# Editing a nanobody against a Paenibacillus peptide-methionine (S)-S-oxide reductase

Target sequence: MIDIQVYNPKWAEQFEQIKHILTKQLQELMLHIEHVGSTSIVEQIAKPILDIVVVIPSRQQLPEVITALSLLGYHYRGDLGVEGREAFGRIDDYVPWQPDQQVWMNQHLYVCAQDNLELHRHLTFRNYLRQHLDEVIAYGQLKQQIIKQTEDREQYTILKTDFVEGILAKANRSSF

Starting nanobody, numbered sequentially along the chain: EVQLVESGGGLVQAGGSLRLSCVASGIDVEDSTLAWYRQPPGNERDWVATILKERLFYADSVKGRFTVSRDNAKNTLYLQMNSLEPEDTATYYCWDVRNFIWGQGTLVTVSS

Modelled complex:
């Protein structure tokens, strides 16, 4: 079942709270933390899942990052077939764990080295859509059309691919 | 437009020192996250060091021998390389983390 919602400003608010927690835990290991994916784009309809990328200088820091994230309740899942994009799951809905623990939104947490091409693609896509409301509307319409065609999550991802690649191509032509 | 131009490469004997420069335009080095990478002949590009404000990160292979610094007035990033070894032979690149921009590289050759 694919649950798509209208943009909710609380997505950005919860991202900032999670970012603060992650920054305190990882500050000596990481460069910065990015909110990516559809929940990072104002007015974009999206599944209510935060896509979060922790950026590190290189894979040299990864073993210590894995350990530090485990103390917050994240467990390492490998790259899941996306080279250099290291994925983490949550043990429970209270992750990242805090003394006055609350239930957090669903999250995809990733760790990438600063030169990772998939990181660059995420940022390029996000930044382009943030400046092109017509494309945000078009992407939302595409998502609604796809969920009428299939309930299969793999098929949903496949049918979005042409749009995503189209945006990346447009962003590259606009950059000189 | 962001540009990074490396210079200072050359031939040096093992045990020697060399300082590389990366002159930036289109960004301020003071406010940027910048990195050095190197590509040994016939090998993949390796991370060397990153500077973010006051924080410095070094690859284990160069820690204690290489130092990164900035000259904000000249908008230039430096890599001071000491106690050079033949394994340090590579083309060295400056990298702008935020803009995903490489310089053109400068060749360092360390002879035995």
């Amino acid at each position: 079942m694919i649950d798509i919602q209208v943009y909710n400003p609380k997505w950005a608010e919860q991202f900032e709270q999670i970012k603060h927690i992650l920054t305190k835990q990882l500050q000596e290991l990481m460069l910065h933390i990015e909110h990516v994916g559809s929940t990072s784009i104002v007015e974009q309809i999206a599944k209510p899942i935060l896509d979060i990328v922790v950026v590190i200088p290189s894979r040299q820091q990864l073993p210590e990052v894995i350990t530090a994230l485990s103390l917050l309740g994240y467990h390492y899942r490998g790259d899941l077939g996306v080279e250099g994009r290291e994925a983490f799951g949550r043990i429970d809905d209270y992750v990242p764990w805090q003394p006055d623990q609350q239930v957090w939104m669903n999250q995809h947490l990733y760790v990438c080295a600063q030169d990772n091409l998939e990181l660059h693609r995420h940022l390029t896509f996000r930044n382009y859509l943030r400046q092109h409301l017509d494309e945000v509307i078009a992407y939302g319409q595409l998502k609604q059309q796809i969920i009428k065609q299939t309930e299969d999550r793999e098929q949903y991802t496949i049918l979005k691919t042409d749009f995503v690649e189209g945006i990346l191509a447009k962003a590259n032509r606009s950059s000189f | 437009e962001v540009q990074l131009v490396e210079s200072g490469g050359g031939l040096v004997q093992a045990g020697g020192s060399l300082r590389l420069s990366c002159v930036a335009s289109g960004i301020d080095v003071e406010d940027s996250t910048l990195a050095w990478y190197r590509q040994p002949p016939g090998n993949e590009r390796d991370w060397v060091a990153t500077i973010l404000k006051e924080r410095l990160f070094y690859a284990d292979s160069v820690k204690g021998r290489f130092t990164v610094s900035r000259d904000n007035a000249k908008n230039t990033l430096y890599l001071q390389m000491n106690s050079l070894e033949p394994e340090d032979t590579a083309t060295y690149y400056c990298w702008d983390v935020r803009n995903f921009i490489w310089g053109q590289g400068t060749l360092v050759t360390v002879s035995s």

All structures and binding effects here are computational predictions, with no experimental measurements behind them.

## The CDR3 loop

Round 1 is R98G. Once it is in the sequence, predicted affinity is higher, and the variant replaces the starting design as the incumbent. Neither the arginine nor the glycine holds a steady contact with the target, so contacts do not explain the gain. Glycine may let CDR3 turn more comfortably.

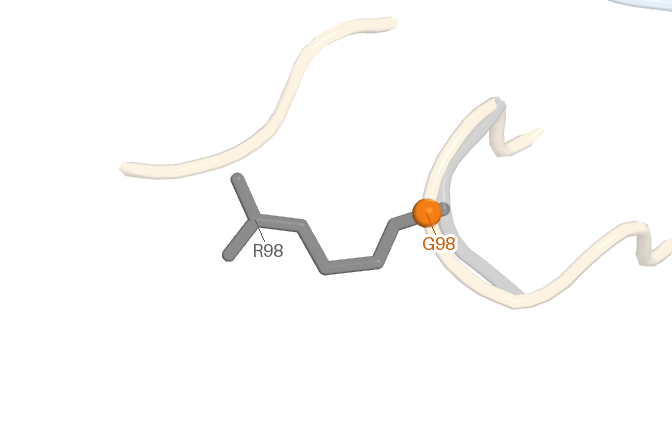
R98G, with no target residue close enough to draw; close-ups show old side chains in gray, new ones in orange and target residues in blue. Dashes in these pictures mark polar contacts in a single prediction; the text goes by what most predictions agree on, which may be fewer bonds.

Round 2 introduces N99Q+F100Y, and we see looser predicted binding, so the incumbent stays. Binder position 99 makes no steady contact in either form. F100 rests against target D115 and the helix residues L119 and H120. Tyrosine adds a hydrogen bond to the D115 backbone but leaves L119. That nonpolar contact may be worth more than the bond, though either edit could be responsible.

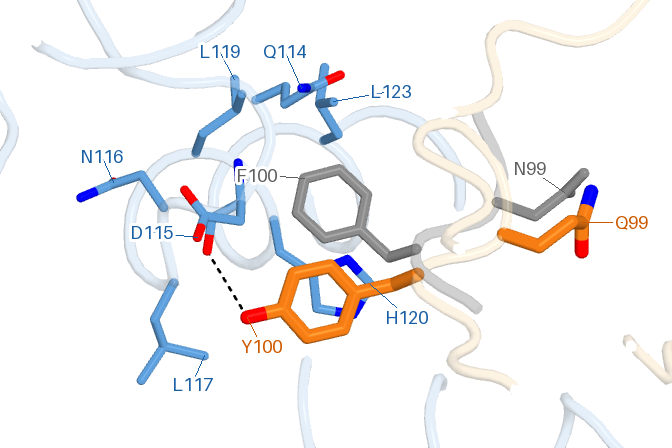
N99Q+F100Y beside target D115, L119 and H120.

Round 3 is V97E+F100S. By the model's reckoning, this variant is a much weaker binder than the incumbent, and it is dropped. No reliable bound arrangement emerges. V97 normally lies against target Q114, with F100 covering the neighboring patch. Replacing both with polar side chains plausibly costs too much nonpolar surface, and glutamate also brings a negative charge toward target D115.

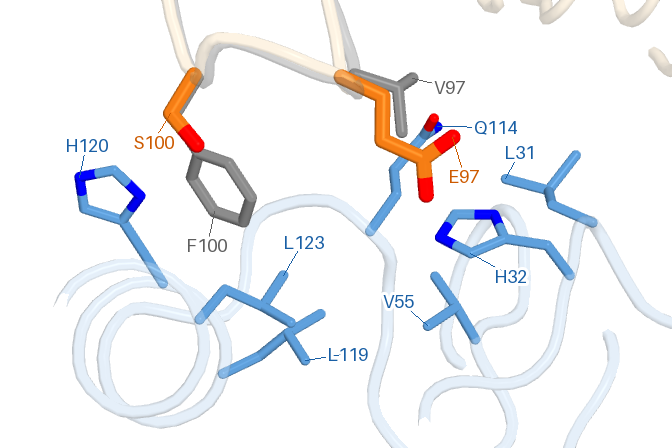
V97E+F100S laid onto the earlier design's pose, near target Q114, L119 and H120.

## CDR2 and the target's L31 strand

Round 4 is L52K+E54R. With these in the sequence, computed affinity rises, and both are carried forward. In CDR2, L52 simply packs against target L31. Lysine keeps that packing and adds a hydrogen bond to the L31 backbone, as does binder R55. A long hydrocarbon stem with a polar tip seems suited to this strand. Position 54 has no steady contact before or after, but the change in charge could contribute too.

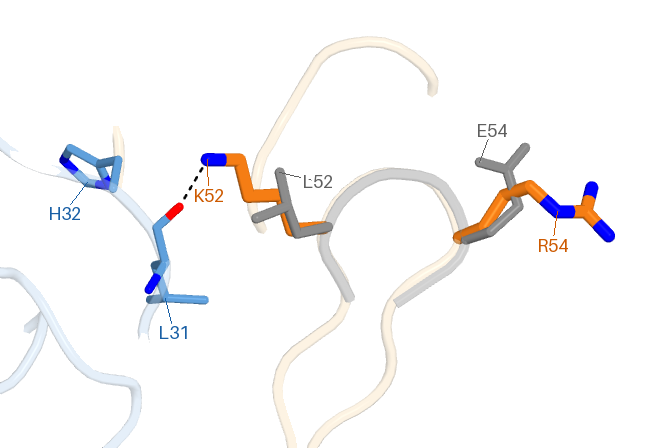
L52K+E54R beside target L31 and H32.

Round 5 introduces F57Y+V97Y, and the model shows far looser binding. The incumbent stands. Its CDR2 residue F57 lies across target L31 and P57, and its V97 meets target Q114. The variant cannot be placed with confidence, so there are no new contacts to read, and this pair alone cannot say which tyrosine is at fault.

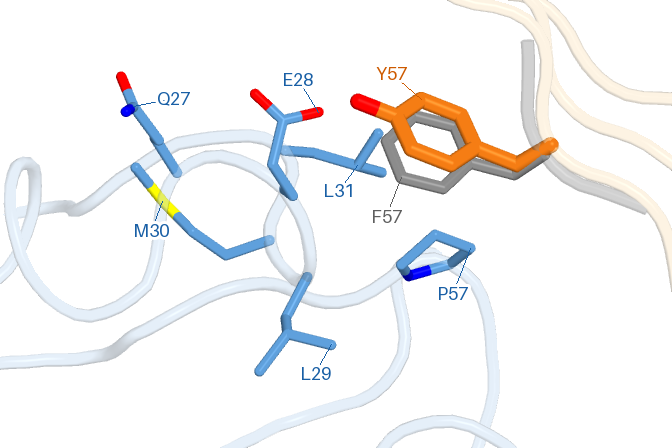
F57Y laid onto the earlier design's pose, near target L31 and P57.

Round 6 is A35T+F57M. The model rates this variant about as good a binder as the incumbent, which is retained. In CDR1, A35 only grazes target Q114, whereas threonine packs against it and forms a hydrogen bond. Binder W95 also bonds to Q114, while Y37 stops doing so. Methionine keeps target L31 but lets go of P57, and backbone bonds from binder R55 to target L31 and binder Y58 to target Q60 disappear. Gains and losses may cancel.

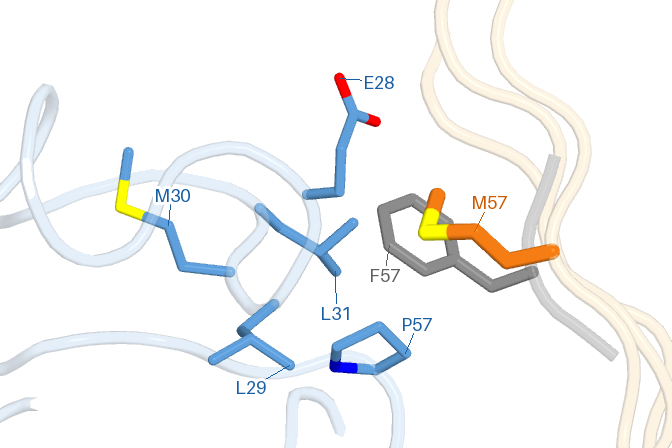
F57M beside target M30, L31 and P57.

Round 7 is F57Y alone. Once it is in place, predicted affinity is essentially unchanged, and F57 stays. The ring still covers target L31 and P57, and the hydroxyl reaches the backbone of target E28 and M30. Those bonds may only repay the cost of displacing water. The result points to V97Y as the trouble in round 5.

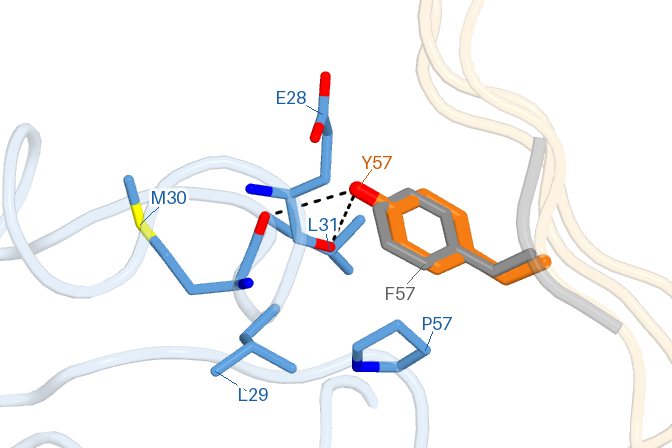
F57Y beside target E28, M30, L31 and P57.

## The surface around target Q114 and L31

Round 8 introduces V97Y by itself, and we see much looser modelled binding, so it is set aside. Valine's contact with target Q114 gives way to a complex with no dependable orientation. Among the incumbent's present side chains, the larger ring apparently finds no settled place.

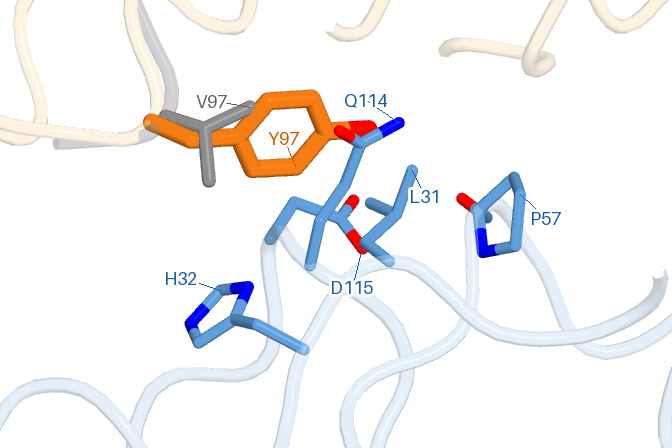
V97Y laid onto the earlier design's pose, near target H32, Q114 and D115.

Round 9 is A35N. By the model's reckoning it binds about as well as the incumbent, and it is not adopted. Asparagine reaches farther than alanine and hydrogen bonds to target Q114. The framework residue Y37 moves its own bond from Q114 to target D115, and binder T50 loses its packing on target L31. This looks like an exchange of partners with little net benefit.

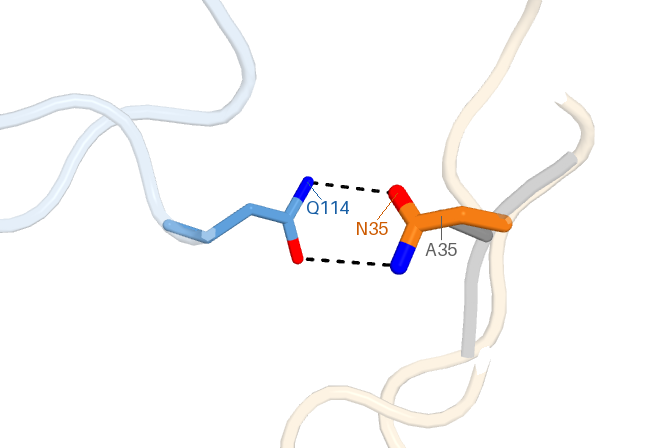
A35N beside target Q114.

Round 10 is T50Y+V97Q. With both in the sequence, predicted affinity is far lower, and neither is kept. T50, in CDR2, bridges two parts of the target by packing on L31 and hydrogen bonding to Q114, which V97 also touches. Both replacements are larger and may crowd this area, but the model offers no trustworthy complex in which to check.

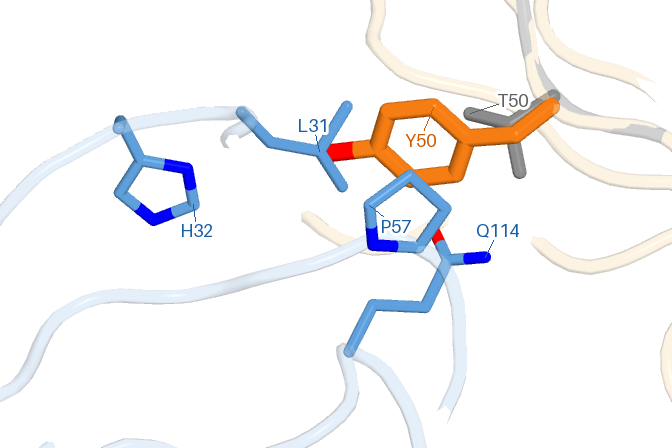
T50Y laid onto the earlier design's pose, near target L31 and Q114.

Round 11 introduces F57I, and computed binding is much looser. The incumbent remains. Isoleucine keeps target P57 but loses L31. Binder R55 also loses its bond to the L31 backbone, and the framework residue D60 no longer packs against target Q60. Being hydrophobic is apparently not enough: a short, branched side chain may miss L31 where phenylalanine, tyrosine and methionine all reach it.

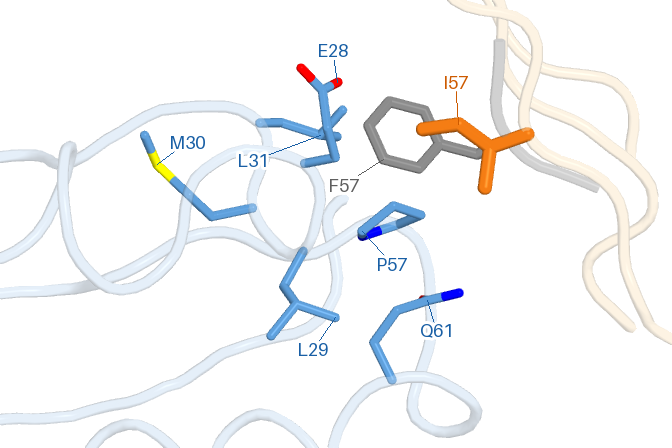
F57I beside target L31, P57 and Q61.

Round 12 is T50Y alone. The model rates it a far weaker binder than the incumbent, and it is discarded. Again no convincing complex forms, so this edit would suffice to explain round 10, leaving V97Q unjudged. Threonine serves target L31 and Q114 from a compact side chain, and a ring probably does not fit between them.

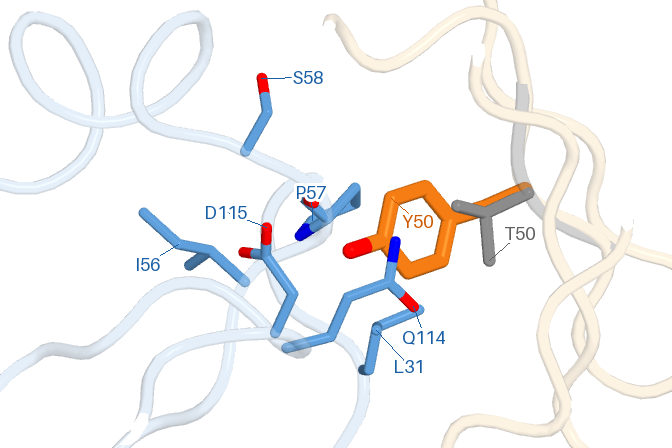
T50Y laid onto the earlier design's pose, near target L31, P57 and Q114.

Round 13 is A35N+V97Y. Once the pair is in the sequence, predicted affinity is higher, and this becomes the incumbent. N35 hydrogen bonds to target Q114, while binder Y37 gives up that bond. Where valine meets only Q114, Y97 also packs against target H32, V55 and L123, and its hydroxyl bonds to E34. Binder T33 gains a bond to H32 and K52 packs against it, although binder R55 loses its bond to the L31 backbone.

Alone, A35N is neutral in the predictions and V97Y is strongly harmful, so the benefit belongs to the combination. One reading is that N35 holds Q114 in a position that lets the tyrosine settle between the target's strands and helix.

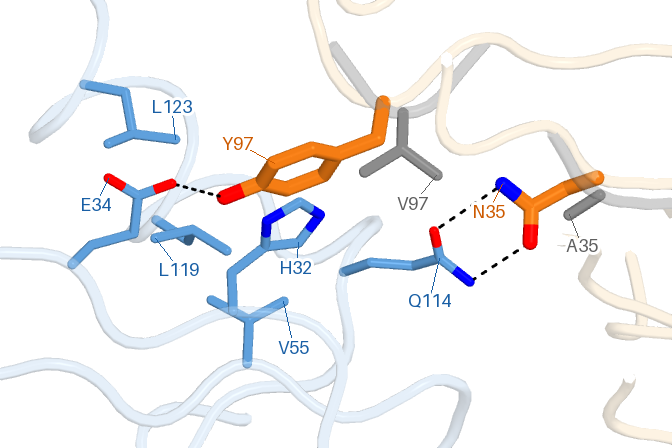
A35N+V97Y with target H32, E34, V55, Q114 and L123.

## Side chains facing target H32, P57 and H120

Round 14 introduces K52H+Y97L, and we see looser predicted binding, so the incumbent holds. Histidine preserves lysine's packing and backbone bond at target L31 but does not touch H32. Leucine retains only target Q114, giving up H32, E34, V55 and L123. The bond from binder T33 to H32 goes too, as does T50's packing on L31. Losing the tyrosine's reach is a likely cause, though K52H may share the blame.

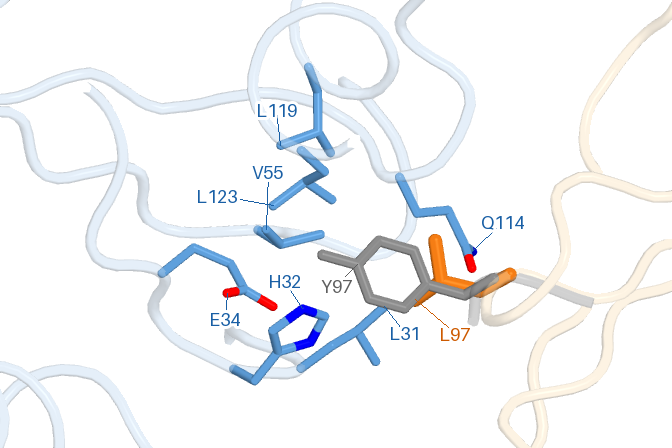
Y97L with target H32, E34, V55, Q114 and L123.

Round 15 is F57R+F100R. By the model's reckoning, this is a much weaker binder, and it is not kept. Binder R57 bonds to the backbone of target E28 but abandons L31 and P57. R100 bonds to target H120 and the Q114 backbone, and still packs on H120 but not D115. Binder K52 loses its packing on L31, and R55 its bond to the target M30 backbone. The new polar contacts seem a poor trade for the two rings.

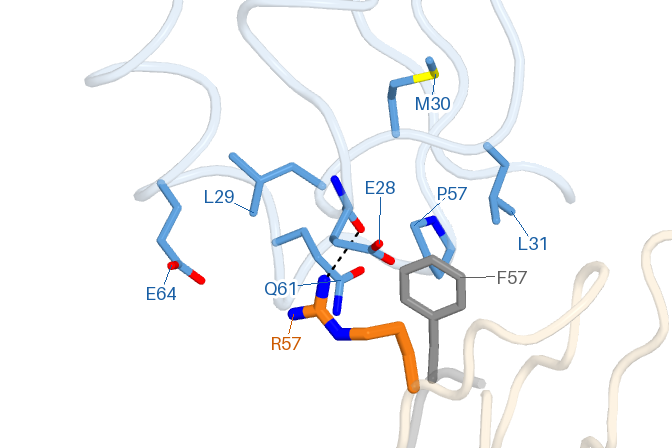
F57R beside target E28, L31 and P57.

Round 16 is T50D+Y97A. With these edits, computed affinity is far lower, and the incumbent is unchanged. Aspartate keeps the bond to target Q114 but lacks threonine's methyl group and loses L31. Alanine scarcely reaches Q114, and binder T33 and K52 both lose target H32. New contacts from binder Y37 to target D115 and from F100 to target L117 do not appear to compensate. Either edit could be costly, since both remove packing.

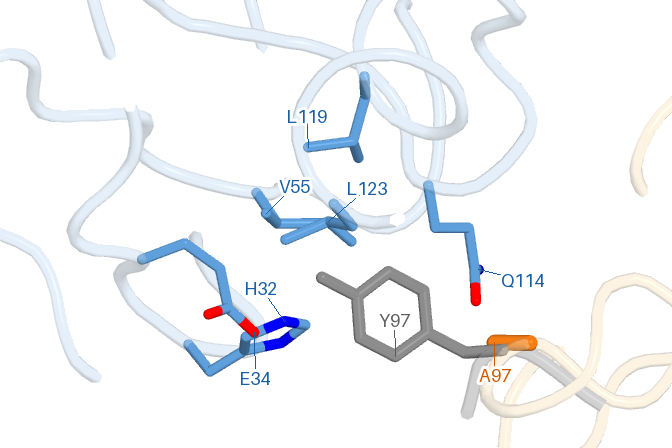
Y97A with target H32, E34, V55, Q114 and L123.

Round 17 introduces Y97V+F100R, and modelled binding is much looser, so both are rejected. Valine again touches only target Q114, and arginine keeps target H120 without D115. Binder Y37 swaps packing on D115 for a hydrogen bond, and F57 picks up target L29. As with leucine and alanine at 97, binder T33 and K52 lose H32, suggesting that Y97 supports those contacts. The cost cannot be divided between the two edits.

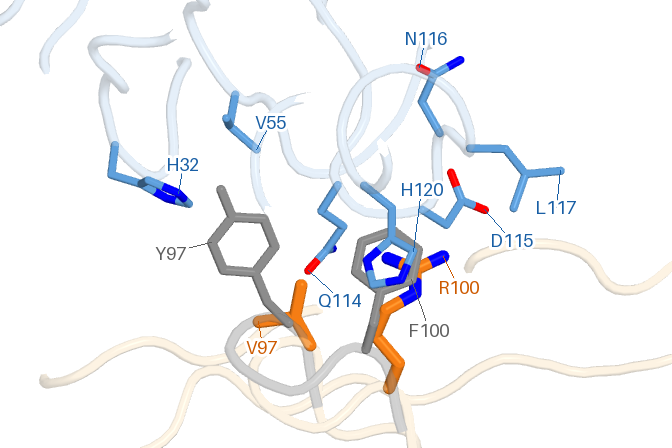
Y97V+F100R with target H32, V55, Q114, D115 and H120.

Round 18 is F57G. The model rates it a weaker binder than the incumbent, and F57 stays. Glycine has no side chain to cover target L31 and P57, and binder K52 also loses its packing on L31. This fits the view that position 57 needs to reach L31. The contacts do not explain why the drop is smaller than isoleucine's, though the two are compared with different incumbents.

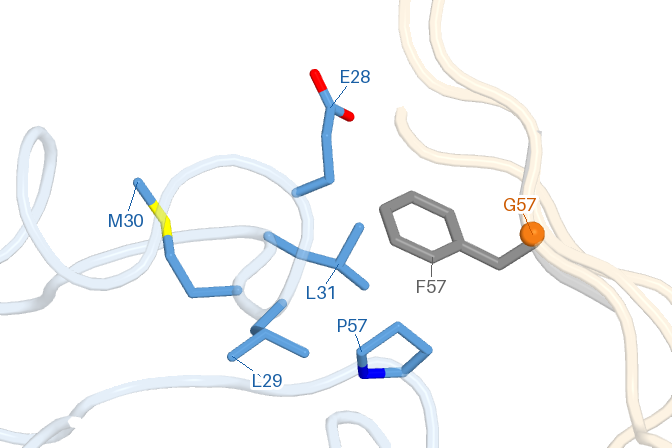
F57G beside target L31 and P57.

## What the target asks of a binder

The best design is the round 13 incumbent, carrying A35N+L52K+E54R+V97Y+R98G. It is predicted to bind far better than the starting nanobody, with a confidently modelled interface.

Final sequence: EVQLVESGGGLVQAGGSLRLSCVASGIDVEDSTLNWYRQPPGNERDWVATIKKRRLFYADSVKGRFTVSRDNAKNTLYLQMNSLEPEDTATYYCWDYGNFIWGQGTLVTVSS

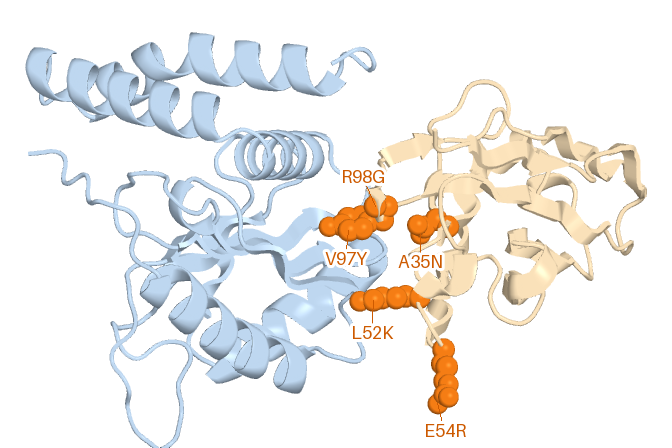
The whole final complex, with the target in pale blue, the binder in pale orange and side chains that differ from the start as orange spheres.

The predictions favor a tyrosine at binder position 97, reaching target H32, V55 and L123 and bonding to E34, together with an asparagine at 35 that bonds to target Q114. These belong together: with alanine at 35, the same tyrosine is strongly disfavored.

Around target L31, they favor a compact threonine at binder position 50 that also bonds to Q114, a lysine at 52 offering both packing and a backbone bond, and a side chain at 57 that reaches L31. Phenylalanine and tyrosine do about equally well there, and methionine is tolerated alongside A35T. Binder F100 remains the preferred cover for target D115 and H120, although it is never edited alone. G98 and R54 come with predicted gains despite making no steady contact, R54 only in company with K52.

The remaining contacts involve positions that are never edited. Binder T33 meets target L31 and H32, R55 bonds to the backbone of target Q27 and M30, and Y37 and W95 pack on target D115. Binder W47 lies against target P57 and S58, while binder Y58 and D60 hold target Q60.

The predictions argue against a bulky ring at binder position 50, isoleucine or glycine at 57, and combinations that shrink Y97 or replace F57 or F100 with small polar or charged side chains. An extra hydrogen bond is not enough by itself; the favored designs add polar contacts while keeping their packing.